The target is a peptidase S24/S26A/S26B/S26C domain-containing protein from a Chitinophagaceae bacterium.

Target sequence: MLINLAFKMPAMNQISEIAHTVNRELATGNSSTRLLKMNGSSMVADGIKDGDILIVEENFKEVNGKIILARLEGMLLVRRMELQGRRMRLLSGGNYFAPLEVDPYADFKILGIVQFVMHPL

Starting binder sequence: MPKHFKFSKKALAKLFSAPPEAQEKFAAKLLKEFGDDDDDDDEEDIKKALKALKKVYKFLLNQ

Co-folded model of the target and the binder:
């Protein structure tokens, strides 16, 4: 049985190639804090706009209900985490994207929690 | 919920040229005006906000 790959939508990624540059610039520090430049509007209903600077804390404990930075299948995502029992869902602000359920076997890692959003003037 | 701040590179430069007491007063004002929580910001939160702002400033300097 073949999975139809026509359902994959390449334009649904909210993290751009800029995210890789930000990670490289932040990796020189000795801090548990990272900076990410937001690309796209997937979190606008949560007040995070394209071009905002996100300050991410890598030393975290609880993630349910929080806005997280994660890597999923090699892509960086900013989403609200929803835990219901053992099910993990990644939510965009409002309904910009449908909720993304994280497969237990997916290449998924939570990199940190967004603590501050800096809005450039 | 994350705390939200509006900023400019010029404003951050001015902030970090000021004496430490002025920096803390500015950060306290930001947390009060733009935070999503109650009025109960403590000294620890102010220092965390200043540390985060300084990291943003240093990041912007390297662009």

Every structure here is computed, and every statement about binding comes from a prediction of the interface, not from a measurement.

## Round 1: methionine at 6

Q: With the starting binder as the reference, what happens with methionine in place of its Lys6?

A: Predicted affinity is about the same. Lys6 sits on the binder's strand and rests against the target's Leu121. Methionine is similarly long and flexible, which may let it stand in, but the variant cannot be placed reliably enough to tell. The reference keeps lysine.

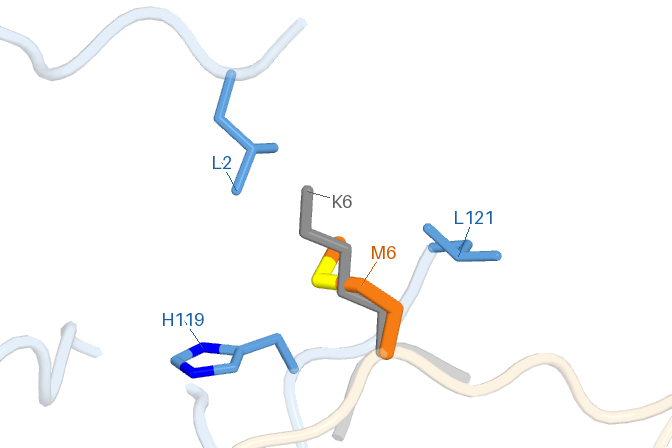
Methionine in place of Lys6 near the target's Leu2, His119 and Leu121, with the old side chain gray, the new one orange and target residues blue. Throughout, dashed lines are the polar contacts of just the one model drawn; a bond that most other predictions lack is treated as absent in the text.

## Round 2: glutamate at 6

Q: What about glutamate in place of Lys6?

A: This mutation is expected to reduce affinity and is dropped. It reverses the charge and shortens the hydrocarbon stretch available to the target's Leu121. Either could matter, but the variant's position on the target is uncertain.

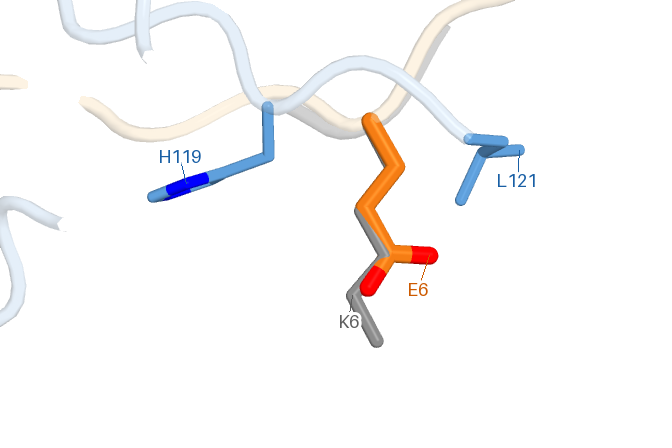
Glutamate in place of Lys6, with the target's His119 and Leu121.

## Round 3: tyrosine at 3

Q: Earlier on the strand, how does the binder fare with tyrosine in place of Lys3?

A: The modelled interaction is essentially unchanged. Both residues touch the target's Phe116 and form backbone hydrogen bonds with its Gln115 and Val117. Those bonds need no particular side chain, and the ring finds no new partner. Lysine stays.

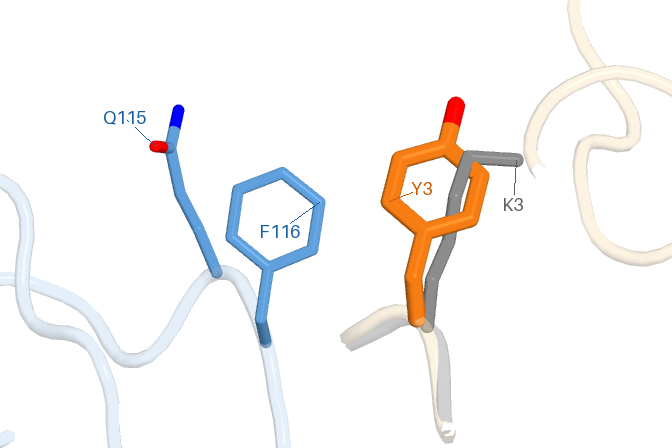
Tyrosine in place of Lys3, with the target's Gln115 and Phe116.

## Round 4: isoleucine at 5

Q: What does isoleucine in place of the binder's Phe5 do?

A: Predicted affinity is higher, and this design becomes the reference. Like phenylalanine, isoleucine lies against the target's Phe116 and Met118 while its backbone pairs with Val117 and His119. Since the partners are the same, the gain may come from a better fit, or from the preference of beta-branched residues for strands.

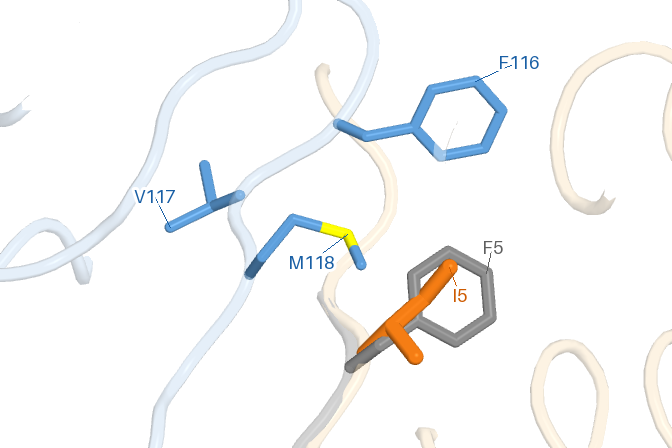
Isoleucine in place of Phe5, with the target's Phe116, Val117 and Met118.

## Round 5: glutamine at 5

Q: And glutamine in place of the new Ile5?

A: The binder is predicted to bind more weakly, so isoleucine remains. No dependable structure emerges, but a polar amide is probably a poor match for the target's hydrophobic Phe116 and Met118.

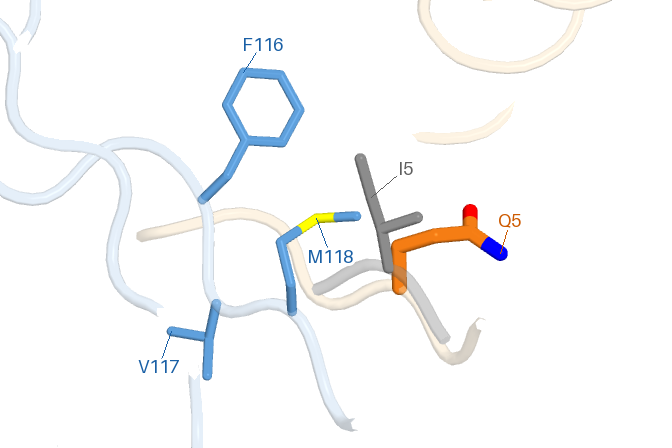
Glutamine in place of Ile5, with the target's Phe116, Val117 and Met118.

## Round 6: leucine at 7

Q: Further along the strand, what follows from leucine in place of Phe7?

A: Predicted affinity is far lower, and the mutation is discarded. Phe7 covers the target's Met118, His119 and Pro120, and makes backbone hydrogen bonds with His119 and Leu121. The variant's placement is unclear, though leucine plausibly cannot replace the ring's broad, flat surface.

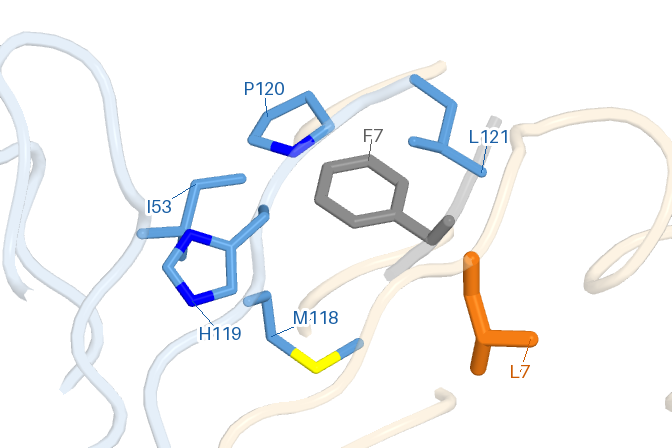
Leucine in place of Phe7, with the target's Ile53 and Met118 through Leu121.

## Round 7: methionine at 7

Q: How does methionine in place of Phe7 compare with the reference?

A: It underperforms in silico and is not kept. Methionine can bend to fit a surface, yet this complex is also poorly defined. Flexibility seems not to make up for losing the ring against the target's Met118 to Pro120.

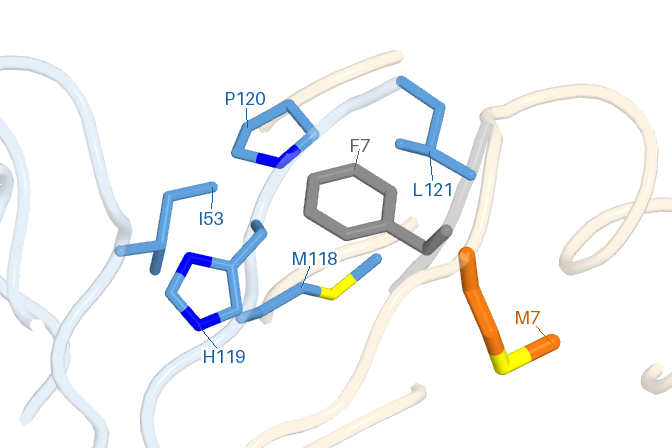
Methionine in place of Phe7, with the target's Ile53 and Met118 through Leu121.

## Round 8: valine at 6

Q: What happens with valine in place of Lys6?

A: The modelled interaction gets weaker, so lysine stays. Valine still touches the target's Leu121, but the binder shifts, and its helical residue Ala52 loses contact with the target's Phe116. Taken with methionine and glutamate, this suggests that length matters more here than positive charge.

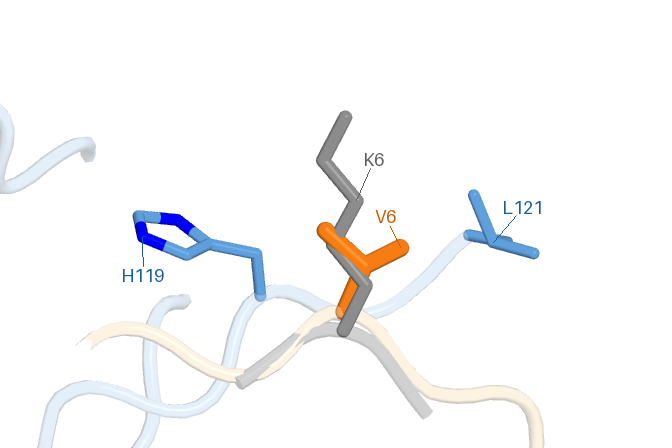
Valine in place of Lys6, with the target's His119 and Leu121.

## Round 9: leucine at 5

Q: Does leucine in place of Ile5, its isomer, make a difference?

A: Yes, it is expected to reduce affinity, and Ile5 is retained. Leucine keeps the backbone bonds and the contact with the target's Phe116, but no longer reaches Met118. The two side chains branch at different carbons, so shape appears to count as well as hydrophobicity.

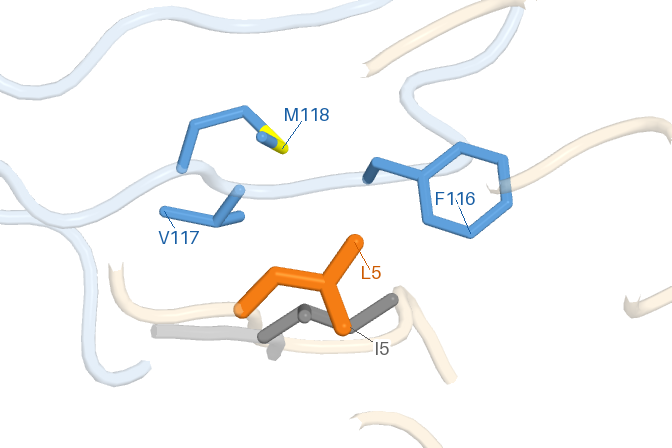
Leucine in place of Ile5, with the target's Phe116, Val117 and Met118.

## Round 10: phenylalanine at 8

Q: In the loop after the strand, what comes of phenylalanine in place of Ser8?

A: The design is predicted to bind much more weakly and is set aside. Ser8 only grazes the target's Leu121. A bulky ring might crowd the end of the strand or disturb the loop, but without a trustworthy model that remains a guess.

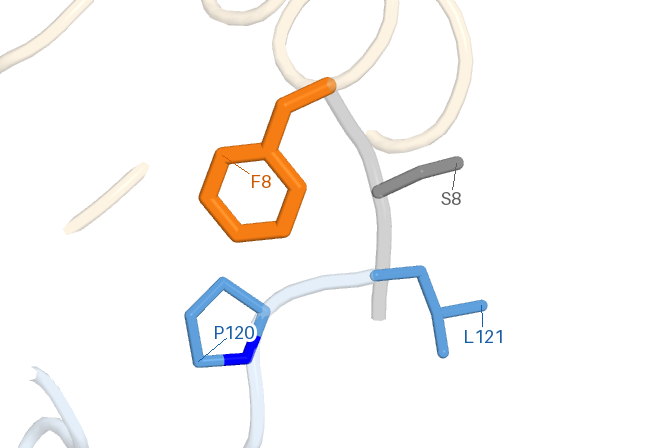
Phenylalanine in place of Ser8, with the variant laid onto the earlier design's pose beside the target's Pro120 and Leu121.

## Round 11: threonine at 7

Q: How does threonine in place of Phe7 fare?

A: Predicted affinity is lower, and phenylalanine stays. Threonine suits strands, but it is small and polar, and probably leaves the target's Met118 and Pro120 poorly covered. The variant's arrangement on the target is too uncertain to confirm this.

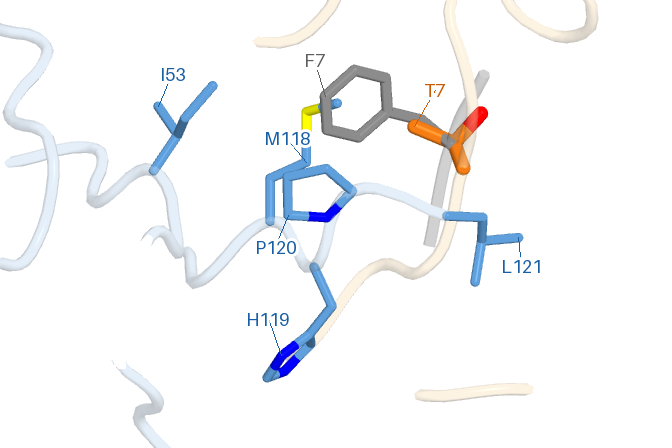
Threonine in place of Phe7, with the target's Ile53 and Met118 through Leu121.

## Round 12: isoleucine at 7

Q: And isoleucine in place of Phe7?

A: It underperforms in silico, leaving the reference unchanged. The backbone bonds survive, but isoleucine lies against only the target's Met118, giving up the packing with His119 and Pro120.

The binder's third helix changes partners too. Phe59 gains the target's Lys37 and Leu60 gains Ile53, while Lys48 and Ala49 lose Phe116 and Ala52 loses Ile55. The ring at position 7 may therefore help seat the helix as well as the strand.

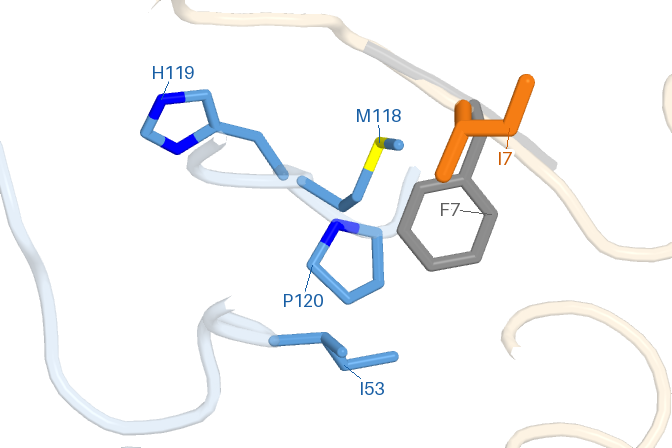
Isoleucine in place of Phe7, with the target's Ile53, Met118, His119 and Pro120.

## Round 13: tyrosine at 59

Q: On that third helix, what does tyrosine in place of Phe59 do?

A: It is expected to enhance affinity, and it joins Ile5 in the new reference. Phe59 rests on the target's Leu35, whereas tyrosine reaches Val22 and Ile53 as well. No hydrogen bond appears for the hydroxyl, so the likelier benefit is a ring that settles across more hydrophobic surface.

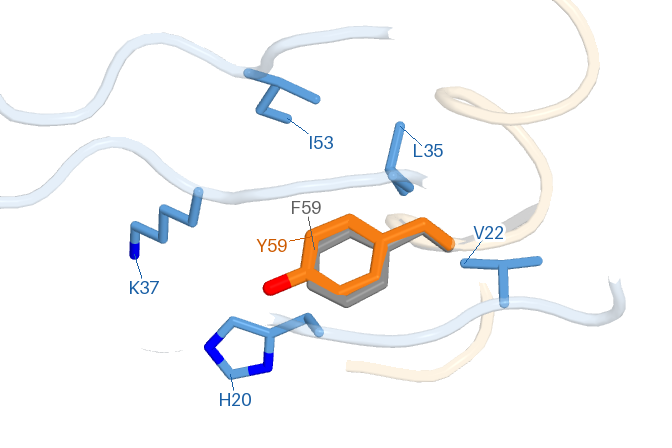
Tyrosine in place of Phe59, with the old binder laid onto the new pose beside the target's His20, Val22, Leu35, Lys37 and Ile53.

## Round 14: phenylalanine at 3

Q: What is the effect of phenylalanine in place of the binder's Lys3?

A: The modelled interaction gets weaker, and lysine is kept. Position 3 retains its backbone bonds and its contact with the target's Phe116. Elsewhere, the binder's Lys55 gains a hydrogen bond to the backbone of the target's Thr33 and a contact with Leu35, but Lys48 loses Phe116 and Tyr59 loses Leu35.

These trades do not clearly explain why phenylalanine costs something when tyrosine, on an earlier reference, did not. Neither ring brings a predicted gain.

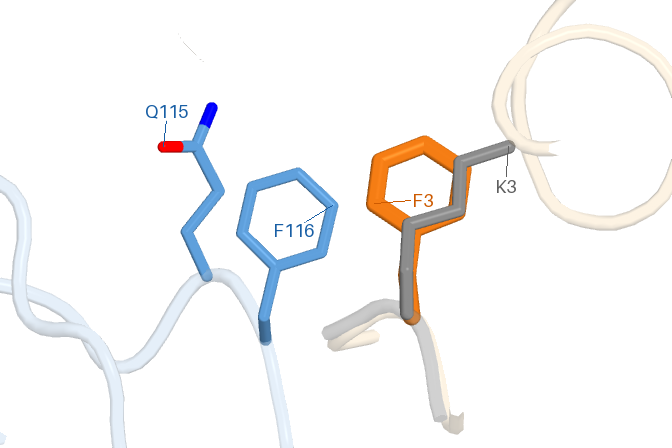
Phenylalanine in place of Lys3, with the target's Gln115 and Phe116.

## Round 15: asparagine at 34

Q: In the binder's second helix, what happens with asparagine in place of Phe34?

A: Predicted affinity is higher, and the mutation enters the reference. Neither residue has a consistent contact with the target, so the interface offers no explanation. Exchanging a hydrophobic ring for a small polar group may act through the binder's own fold.

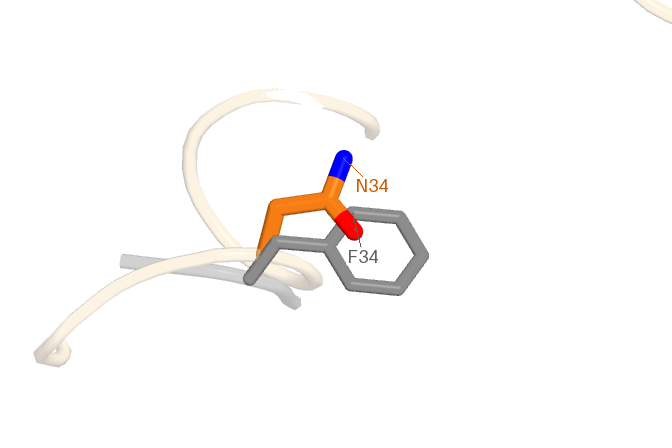
Asparagine in place of Phe34, with no target residue close enough to be drawn.

## Round 16: leucine at 55

Q: On the third helix, what about leucine in place of Lys55?

A: The binder is predicted to bind more tightly, and this design becomes the reference. Lysine touches the target's Val22 and forms a hydrogen bond with Thr33. Leucine gives up both interactions and nestles against Thr33 and Leu35. Covering nonpolar surface seems to be worth more here than a hydrogen bond that competes with water.

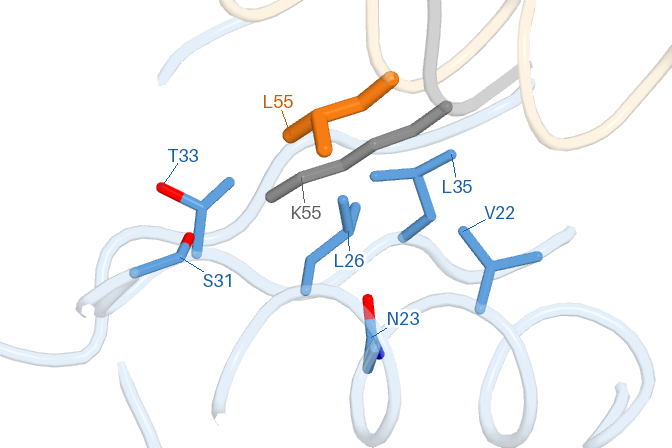
Leucine in place of Lys55, with the target's Val22, Asn23, Leu26, Ser31, Thr33 and Leu35.

## What the target wants

The best design carries Ile5, Asn34, Leu55 and Tyr59. It far outperforms the starting binder in silico, and its interface is modelled with confidence.

Final binder sequence: MPKHIKFSKKALAKLFSAPPEAQEKFAAKLLKENGDDDDDDDEEDIKKALKALKLVYKYLLNQ

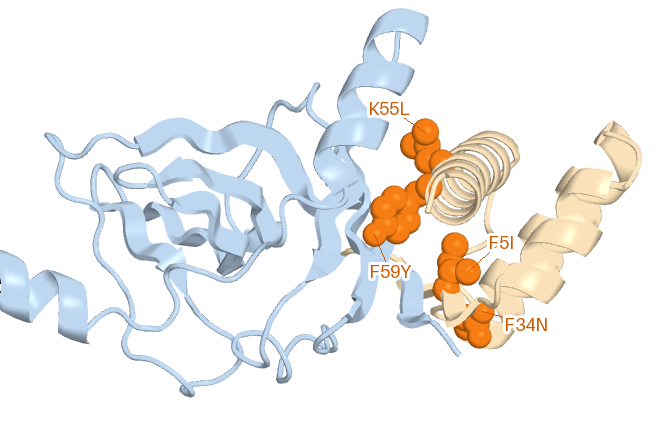
The whole final complex, with the target pale blue, the binder pale orange and side chains that differ from the start as orange spheres.

The predictions favor a binder strand whose backbone, at positions 3, 5 and 7, pairs with the target from Gln115 to Leu121. Position 5 does best with isoleucine against the target's Phe116 and Met118, and position 7 with phenylalanine across Met118 to Pro120. The binder's Pro2 and His4 also contribute contacts, including the target's Ile67 and His119 respectively, though neither is varied here.

Beside the strand, the modelled helix lays Lys48, Ala49, Ala52, Leu53 and Val56 over the patch formed by the target's Ile53, Ile55, Phe116 and Met118. The predictions favor extending this cover with leucine at 55, on the target's Thr33 and Leu35, and tyrosine at 59, which ends up against Ile18 and Ile53. Away from the interface, they prefer asparagine to phenylalanine at 34.

They argue against glutamine or leucine at 5, any of the tested nonaromatic residues at 7, and phenylalanine at 3 or 8. At 6, they favor a long, flexible side chain over glutamate or valine.